Side-chain substitutions in a minibinder against Halomonas cytochrome c5

The binder covers a surface of helix and loop on a cytochrome c5 family protein from Halomonas, with methionines, alanines, prolines and glycines among its exposed residues. The binder has 94 residues and presents two helices to this site. All structures here are models, so every effect on binding is a prediction rather than a measurement.

Target sequence: MKTLSAALVAATAALAFSVTAQAEPDGEAIYNQACMACHMTGAAGAPIKGDAEAWEPRLEKGIEILYTHSIEGFNAMPPKGGNLSLSDEEVKASVDFMVSAVE

Starting binder: SPPRPDATPADRRLRARMIAFFETVLRAYERYSRKVERLERYLDRVQDRLEENGASAAGLAEEARVAAELVEMLQNQQDMAQFLANLRRQIDRL

Computed backbone of the complex, before any changes:
């Protein structure tokens, strides 16, 4: 049991080379790095990824409004989810990824 | 850390908003971490039963299922920790 935890801790040292914050618009990678903390847990009232009921009223406002709110911030979500180094295109890619989970 | 000496009122508002956001995400990370701990303890119990009673097919299947879930949760926990570290760095620049 305890060795399982130690093995997983050792694996964290290897993640330094696998964290490639490339400027590519890979929505899933961006979601995992910049959005998942809230959109997996519901923190700060975030709609949980894959929860169609939570996403429905947001989708009714249209995709352009979702992009704008994600880029500029909205309610408890700061601009770009707090990762100010993301390009607008990267943010849009992460929104598209999350929207795809409820379509 | 204190705001930069040349920060505008808008910069200070953003920084304050990001600090509040950091604290909210930190609480979610702590809750998630407690879920990880509960799953670790459950896996310990499954493994103890296998050692005591012999390795039934059902017991081995349950161990595999729980171990796979734990690996996924630990990866998510690491990603949340990295997000918080990056968010703190963003705040420090404001």
């Amino acid at each position: 049991m305890k060795t399982l935890s130690a093995a997983l801790v050792a694996a964290t040292a290897a993640l330094a080379f696998s964290v490639t914050a490339q400027a590519e618009p890979d929505g899933e990678a961006i979601y995992n790095q910049a959005c998942m903390a809230c959109h997996m847990t519901g923190a700060a009232g975030a709609p949980i990824k894959g929860d169609a009921e939570a996403w429905e009223p947001r989708l009714e406002k249209g995709i352009e409004i979702l992009y704008t709110h994600s880029i500029e911030g909205f309610n408890a979500m700061p601009p770009k989810g707090g990762n100010l180094s993301l390009s607008d295109e990267e943010v849009k890619a992460s929104v598209d990824f999350m929207v795809s989970a409820v379509e | 850390s204190p705001p930069r000496p040349d920060a505008t009122p808008a910069d200070r508002r953003l920084r304050a908003r990001m600090i509040a956001f950091f604290e909210t995400v930190l609480r979610a990370y702590e809750r998630y971490s407690r879920k990880v701990e509960r799953l670790e303890r459950y896996l310990d119990r499954v493994q103890d039963r296998l050692e005591e009673n012999g390795a039934s097919a059902a017991g081995l299947a349950e161990e595999a299922r729980v171990a796979a879930e734990l690996v996924e949760m630990l990866q998510n926990q690491q990603d949340m920790a990295q997000f918080l570290a990056n968010l703190r760095r963003q705040i420090d620049r404001l």

The site comprises the target's helical stretch from N32 to T41, the loop residues A43 and A44, and a loop running from N75 to S85. Substitutions are always in the binder, and each mutant is built on the best design so far and compared with it.

What does R17→F + L26→M do in the first helix? The mutant outperforms the starting design in silico, and both substitutions are kept. R17 hydrogen-bonds to the backbone of the target's N75 and M77, whereas the phenylalanine rests against A76, M77 and P78, a nonpolar patch that plausibly suits a ring. Binder position 26 has no lasting contact either way, but the credit cannot be divided between the two changes.

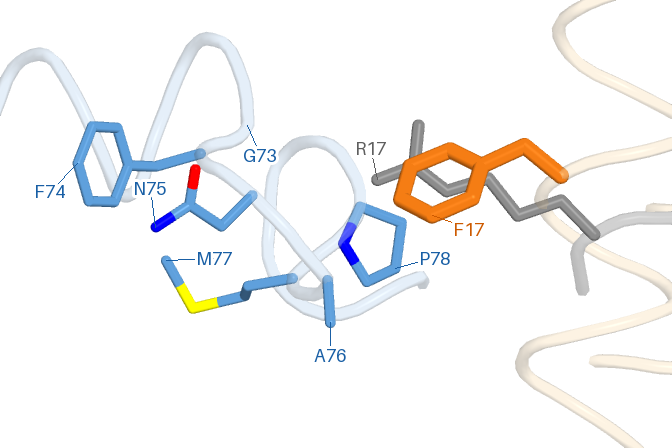
R17→F beside target N75, A76, M77 and P78, with the old side chain gray, the new one orange and target residues blue. Throughout, dashed lines are the polar contacts of just the one model drawn; some don't hold up in repeat predictions, and the text doesn't count them.

How does F21→M + E51→Q compare? Computed binding goes down sharply, and the pair is dropped. F21 lies against the target's C38 and P78, while methionine retains only P78. New contacts from binder T24, A28 and D79 to target A43, T41 and N32, respectively, do not compensate. Since binder position 51 stays out of contact, losing the broad ring is the likelier cause.

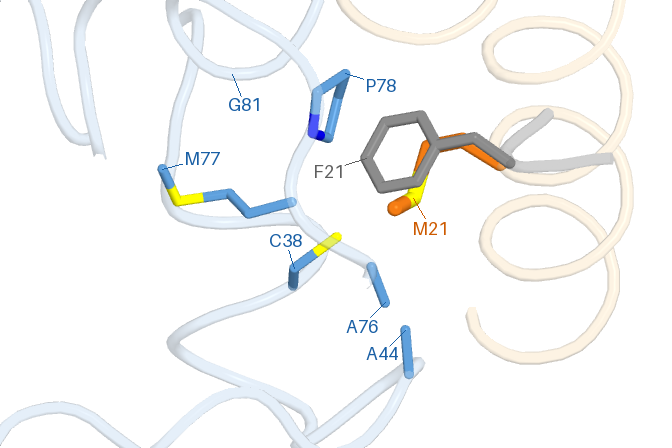
F21→M with target C38, A44 and P78.

What follows from D79→L, in the second helix? It is predicted to stabilize the complex and joins the best design so far. Aspartate touches the target's M36, and leucine reaches both M36 and N32. This lone substitution probably helps by putting a hydrocarbon side chain, rather than a charge that prefers water, against the methionine.

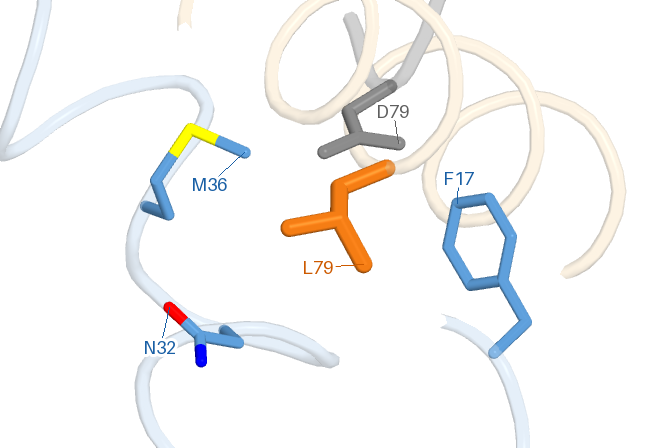
D79→L with target N32 and M36.

What happens with F17→R + D48→E? The prediction is essentially unchanged, and neither is adopted. Arginine gives up the ring's contacts with target A76, M77 and P78 and restores the backbone hydrogen bonds to N75 and M77. Binder position 48 makes no consistent contact. The two ways of holding this loop may be worth about the same, which cautions against crediting the earlier gain to F17 alone.

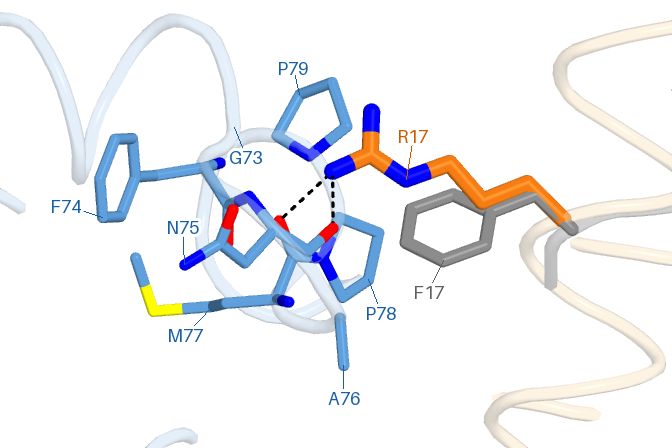
F17→R with the target loop from G73 to P79.

And F17→I? It is inferior by the score, so phenylalanine stays. Isoleucine keeps the target's P78 but loses A76 and M77. Being hydrophobic is evidently not enough here: the shorter, branched side chain seems to offer neither the ring's coverage nor arginine's hydrogen bonds.

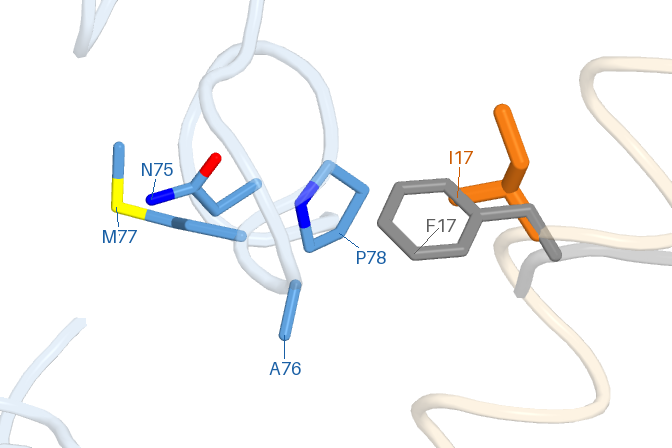
F17→I with target A76, M77 and P78.

How does M18→L + N76→W fare? The result is a predicted loss, and the mutant is set aside. In the first helix, M18 touches target G82 and L84, while leucine meets P78 instead. In the second, tryptophan preserves asparagine's contacts with target M36 and M40 and adds N32. Either the shifted contact or the extra bulk could be responsible.

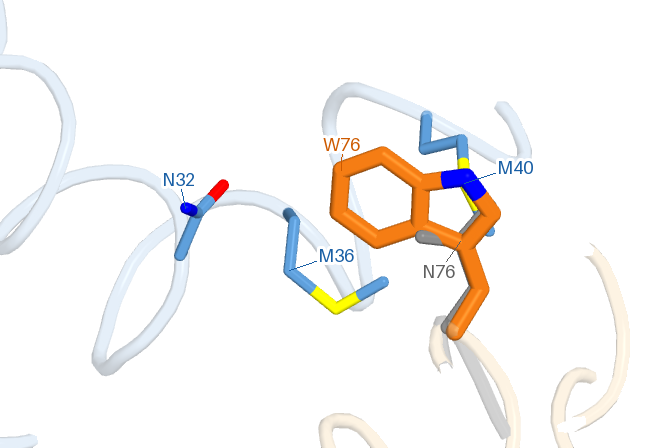
N76→W with target N32, M36 and M40.

What about N76→V alone? It is predicted to destabilize the complex greatly and is discarded. Valine still meets the target's M40 but not M36, and the disturbance spreads: binder Y32 loses target M40, and binder M80 loses target M36. Valine branches close to the backbone, and that shape may unsettle how the binder sits around both methionines.

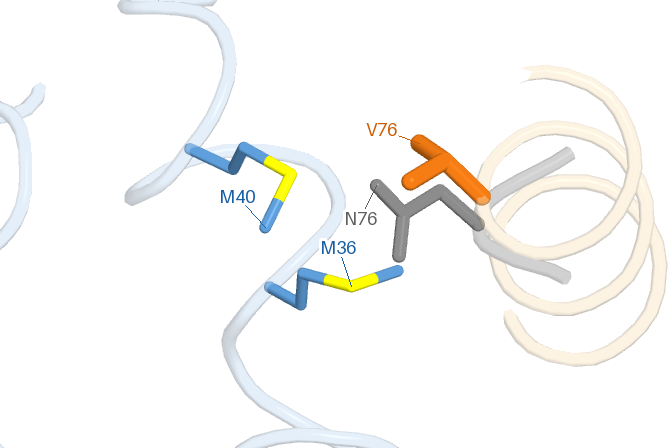
N76→V with target M36 and M40.

What comes of F17→Y + A28→I, both in the first helix? The mutant underperforms in silico by a wide margin and is not kept. Tyrosine hydrogen-bonds to the backbone of target N75 and M77 and lies against P78 and P79, in place of phenylalanine's A76 to P78 patch. Isoleucine presses on target T41 and A43, which alanine only grazes. Meanwhile binder T24 loses target A44, and binder M80 loses target T41. The bulk at 28 may prop the chains apart, though tyrosine cannot be cleared.

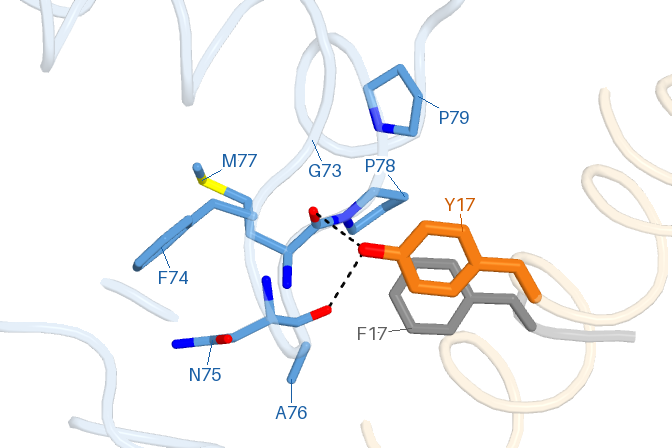
F17→Y with target N75, M77, P78 and P79.

How does the design respond to D44→S + L87→V? Computed binding holds about level, and the pair is left behind. Binder position 44 does not engage the target. In the second helix, L87 rests on target G82, which the shorter valine only brushes, while binder M18 gains target P78. The full contact at 87 appears dispensable in this combination.

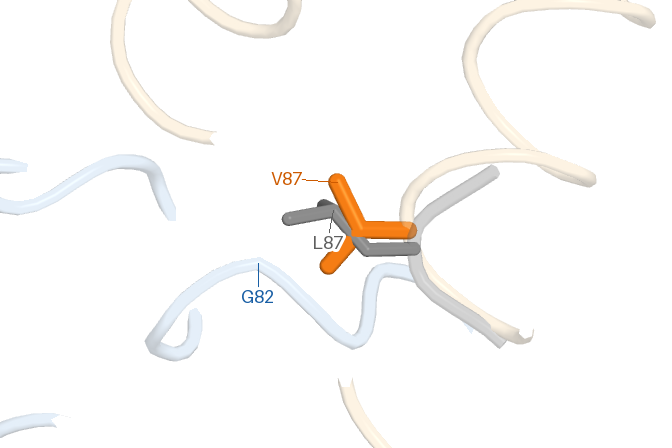
L87→V with target G82.

What is the effect of N86→M, in the second helix? There is no clear predicted change, so asparagine remains. It only skims the target's N83, whereas methionine settles against G82 and N83. However, binder L14 loses target P79, and binder M18 trades target L84 for P78, so gains and losses may cancel.

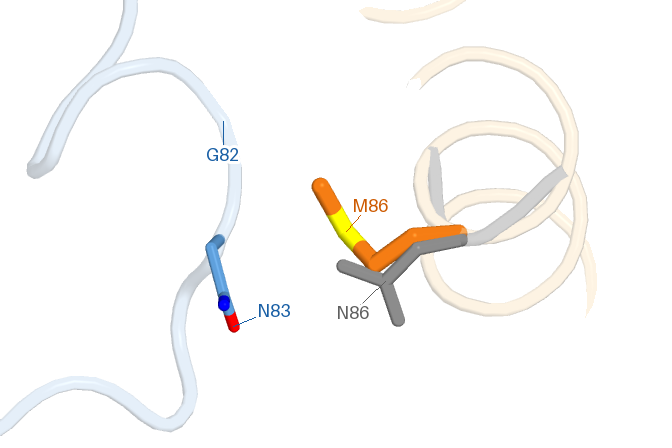
N86→M with target G82 and N83.

Where does F83→Y + Q90→E lead, also in the second helix? It brings a predicted gain, and both substitutions are carried forward. Tyrosine keeps phenylalanine's contacts with target A34 and A37, and its hydroxyl allows a hydrogen bond to the backbone of G81. Glutamate retains glutamine's hydrogen bond to the backbone of target L84 and also lies against N83. Binder M80 picks up target M40. Adding a polar anchor without giving up the ring is an appealing explanation, but neither substitution is tested alone.

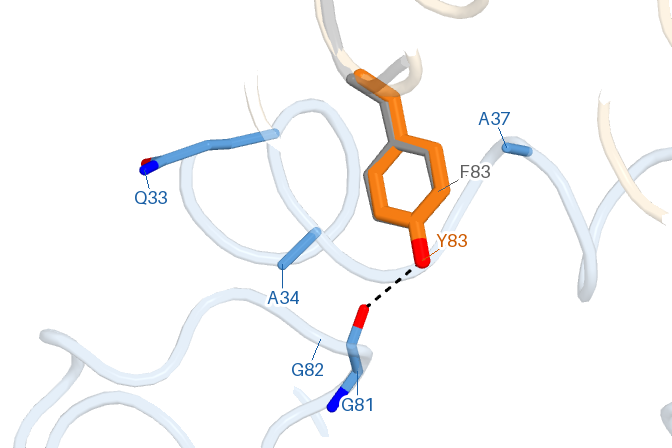
F83→Y with target A34, A37 and G81.

What does N86→M do on this updated design? Computed binding again stays about the same, and the substitution is not taken up. Methionine turns a glancing touch on target N83 into contact with G82 and N83, but binder M18, M80 and E90 lose target L84, M40 and N83, respectively. It seems to redistribute contact rather than add to it.

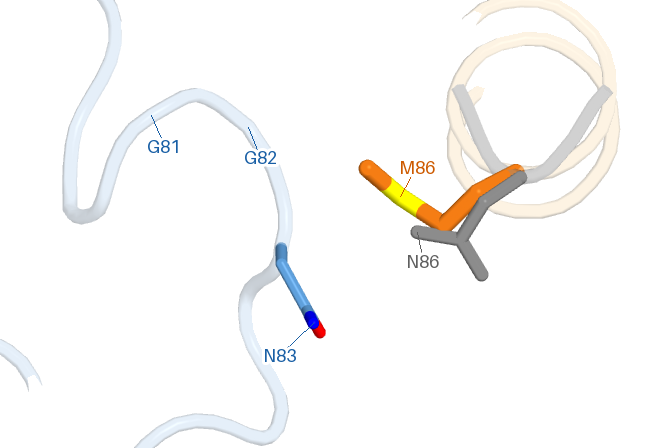
N86→M with target G81, G82 and N83.

How does L14→W + F21→W turn out in the first helix? The mutant is inferior by the score and is dropped. L14 rests on target P79, while tryptophan only grazes P79 and L84. W21 keeps the phenylalanine's target partners, C38 and P78, and adds A44. Yet binder F17 loses target A76 and M77, and binder M18 loses G82, suggesting that one or both large rings push the helix away from the loop.

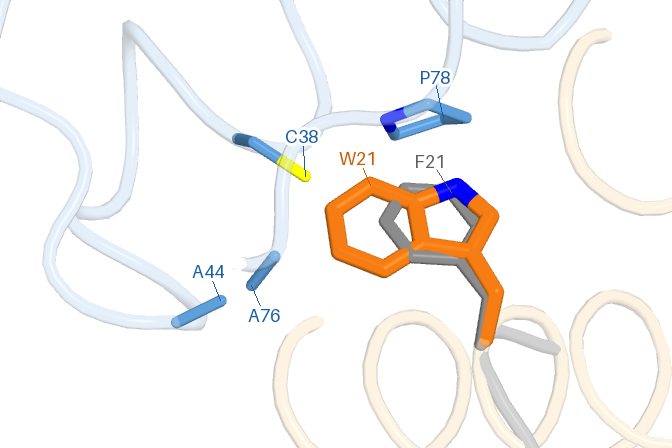
F21→W with target C38, A44, A76 and P78, the old binder laid onto the new pose.

What results from A81→R + N86→M? The prediction hardly moves, and neither is retained. Binder position 81, in the second helix, has no stable contact as alanine or arginine. M86 again meets target G82 and N83, with the same losses at binder M18, M80 and E90, so the arginine appears to contribute little.

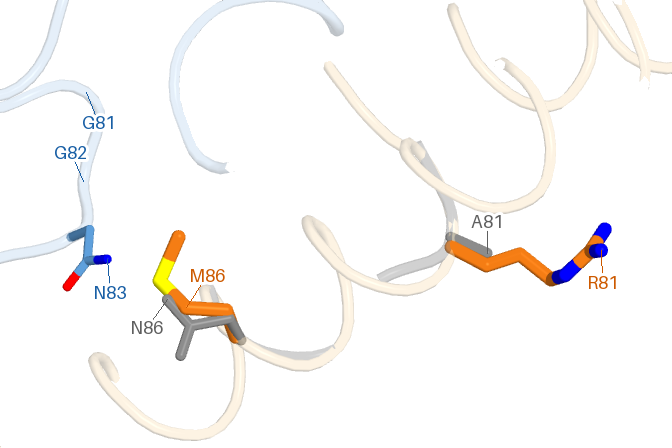
A81→R + N86→M with target G81, G82 and N83.

What about Y32→L + L94→W? The predicted loss is large, and the mutant is discarded. Binder Y32, in the first helix, leans on target M40, which leucine scarcely reaches. At the binder's tail, L94 touches target L84, and tryptophan largely loses that contact. Binder L14, F17 and M18 also lose target P79, M77 and G82, respectively, although M18 gains P78 and A28 gains T41. Loosening opposite ends of the interface may shift the whole binder, but each substitution's share is unknown.

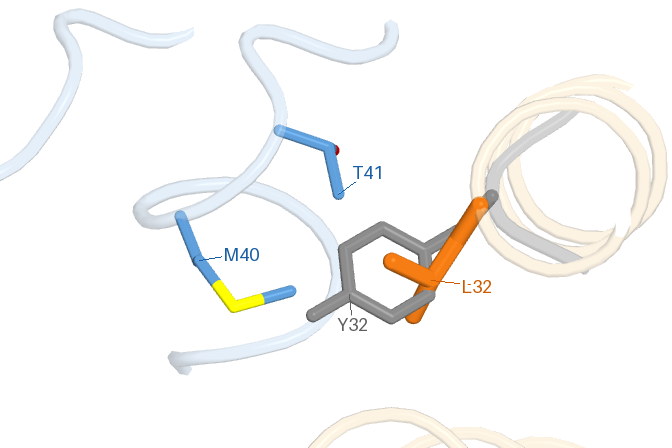
Y32→L with target M40 and T41.

How does V71→Q, in the second helix, compare? It performs about equally in silico, and valine stays. Neither side chain makes lasting contact with the target, which fits the flat result. Binder M80 loses target M40 at no evident cost.

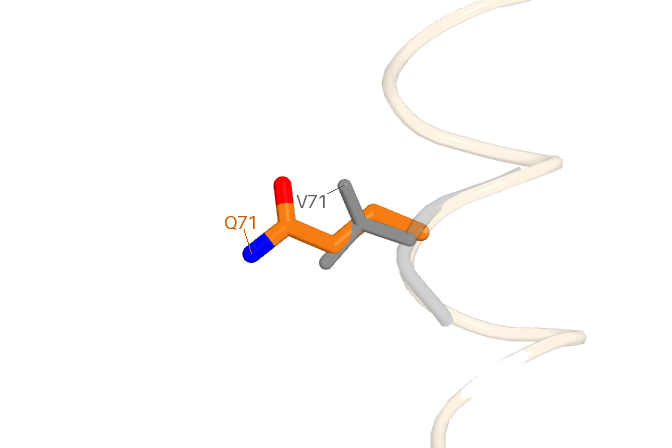
V71→Q, with no target residue close enough to be drawn.

What does E69→R do in the same helix? Computed binding is much as before, so the substitution is not kept. The charge reverses at a position that does not engage the target with either residue. Binder M80 again loses target M40, suggesting that this contact is marginal.

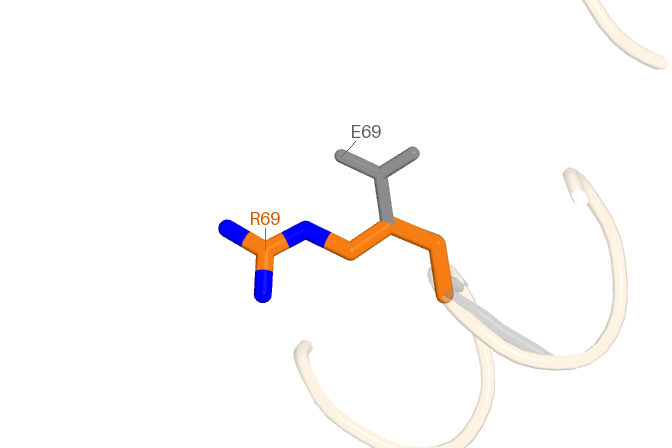
E69→R, the old binder laid onto the new pose, with no target residue close enough to be drawn.

The best design overall carries R17→F + L26→M + D79→L + F83→Y + Q90→E. It far outperforms the starting design in silico, and its interface is modeled with confidence.

Final binder: SPPRPDATPADRRLRAFMIAFFETVMRAYERYSRKVERLERYLDRVQDRLEENGASAAGLAEEARVAAELVEMLQNQQLMAQYLANLRREIDRL

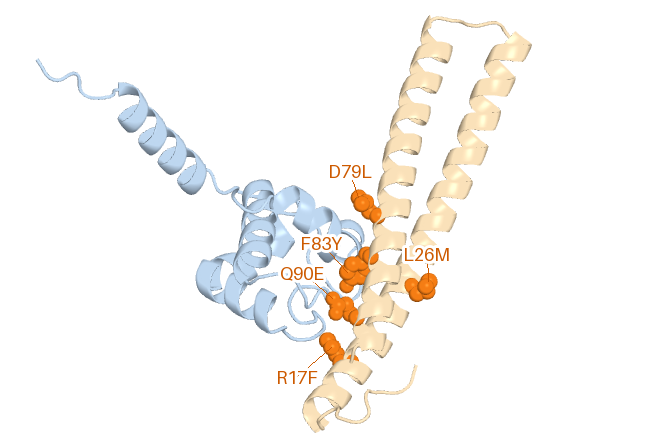
The final complex, with the target pale blue, the binder pale orange and the side chains that differ from the start as orange spheres.

The predictions favor a closely fitted, mostly nonpolar face with hydrogen bonds to the target's loop backbone. On the binder's first helix, they favor phenylalanine at 21 against target C38 and P78, and a residue at 17 that spans the loop around target M77, with phenylalanine and arginine looking comparable. Binder L14 and M18 cover target P79, G82 and L84. Around the target's M36 and M40, the preferred set is leucine at binder position 79, asparagine at 76, methionine at 80 and tyrosine at 32. Binder Y83 and E90, favored as a pair, bond to the backbone of target G81 and L84, with L94 alongside.

The clearest things to avoid are the short, branched side chains valine at binder position 76 and isoleucine at 17. Mutants that replace F21 or Y32, enlarge A28, or bring in tryptophan at 14, 76 or 94 also lose predicted binding, though always with a second substitution present. Methionine at 86 and the changes at 69, 71 and 81 offer no computed advantage. A new contact appears most useful when it leaves its neighbors' contacts intact.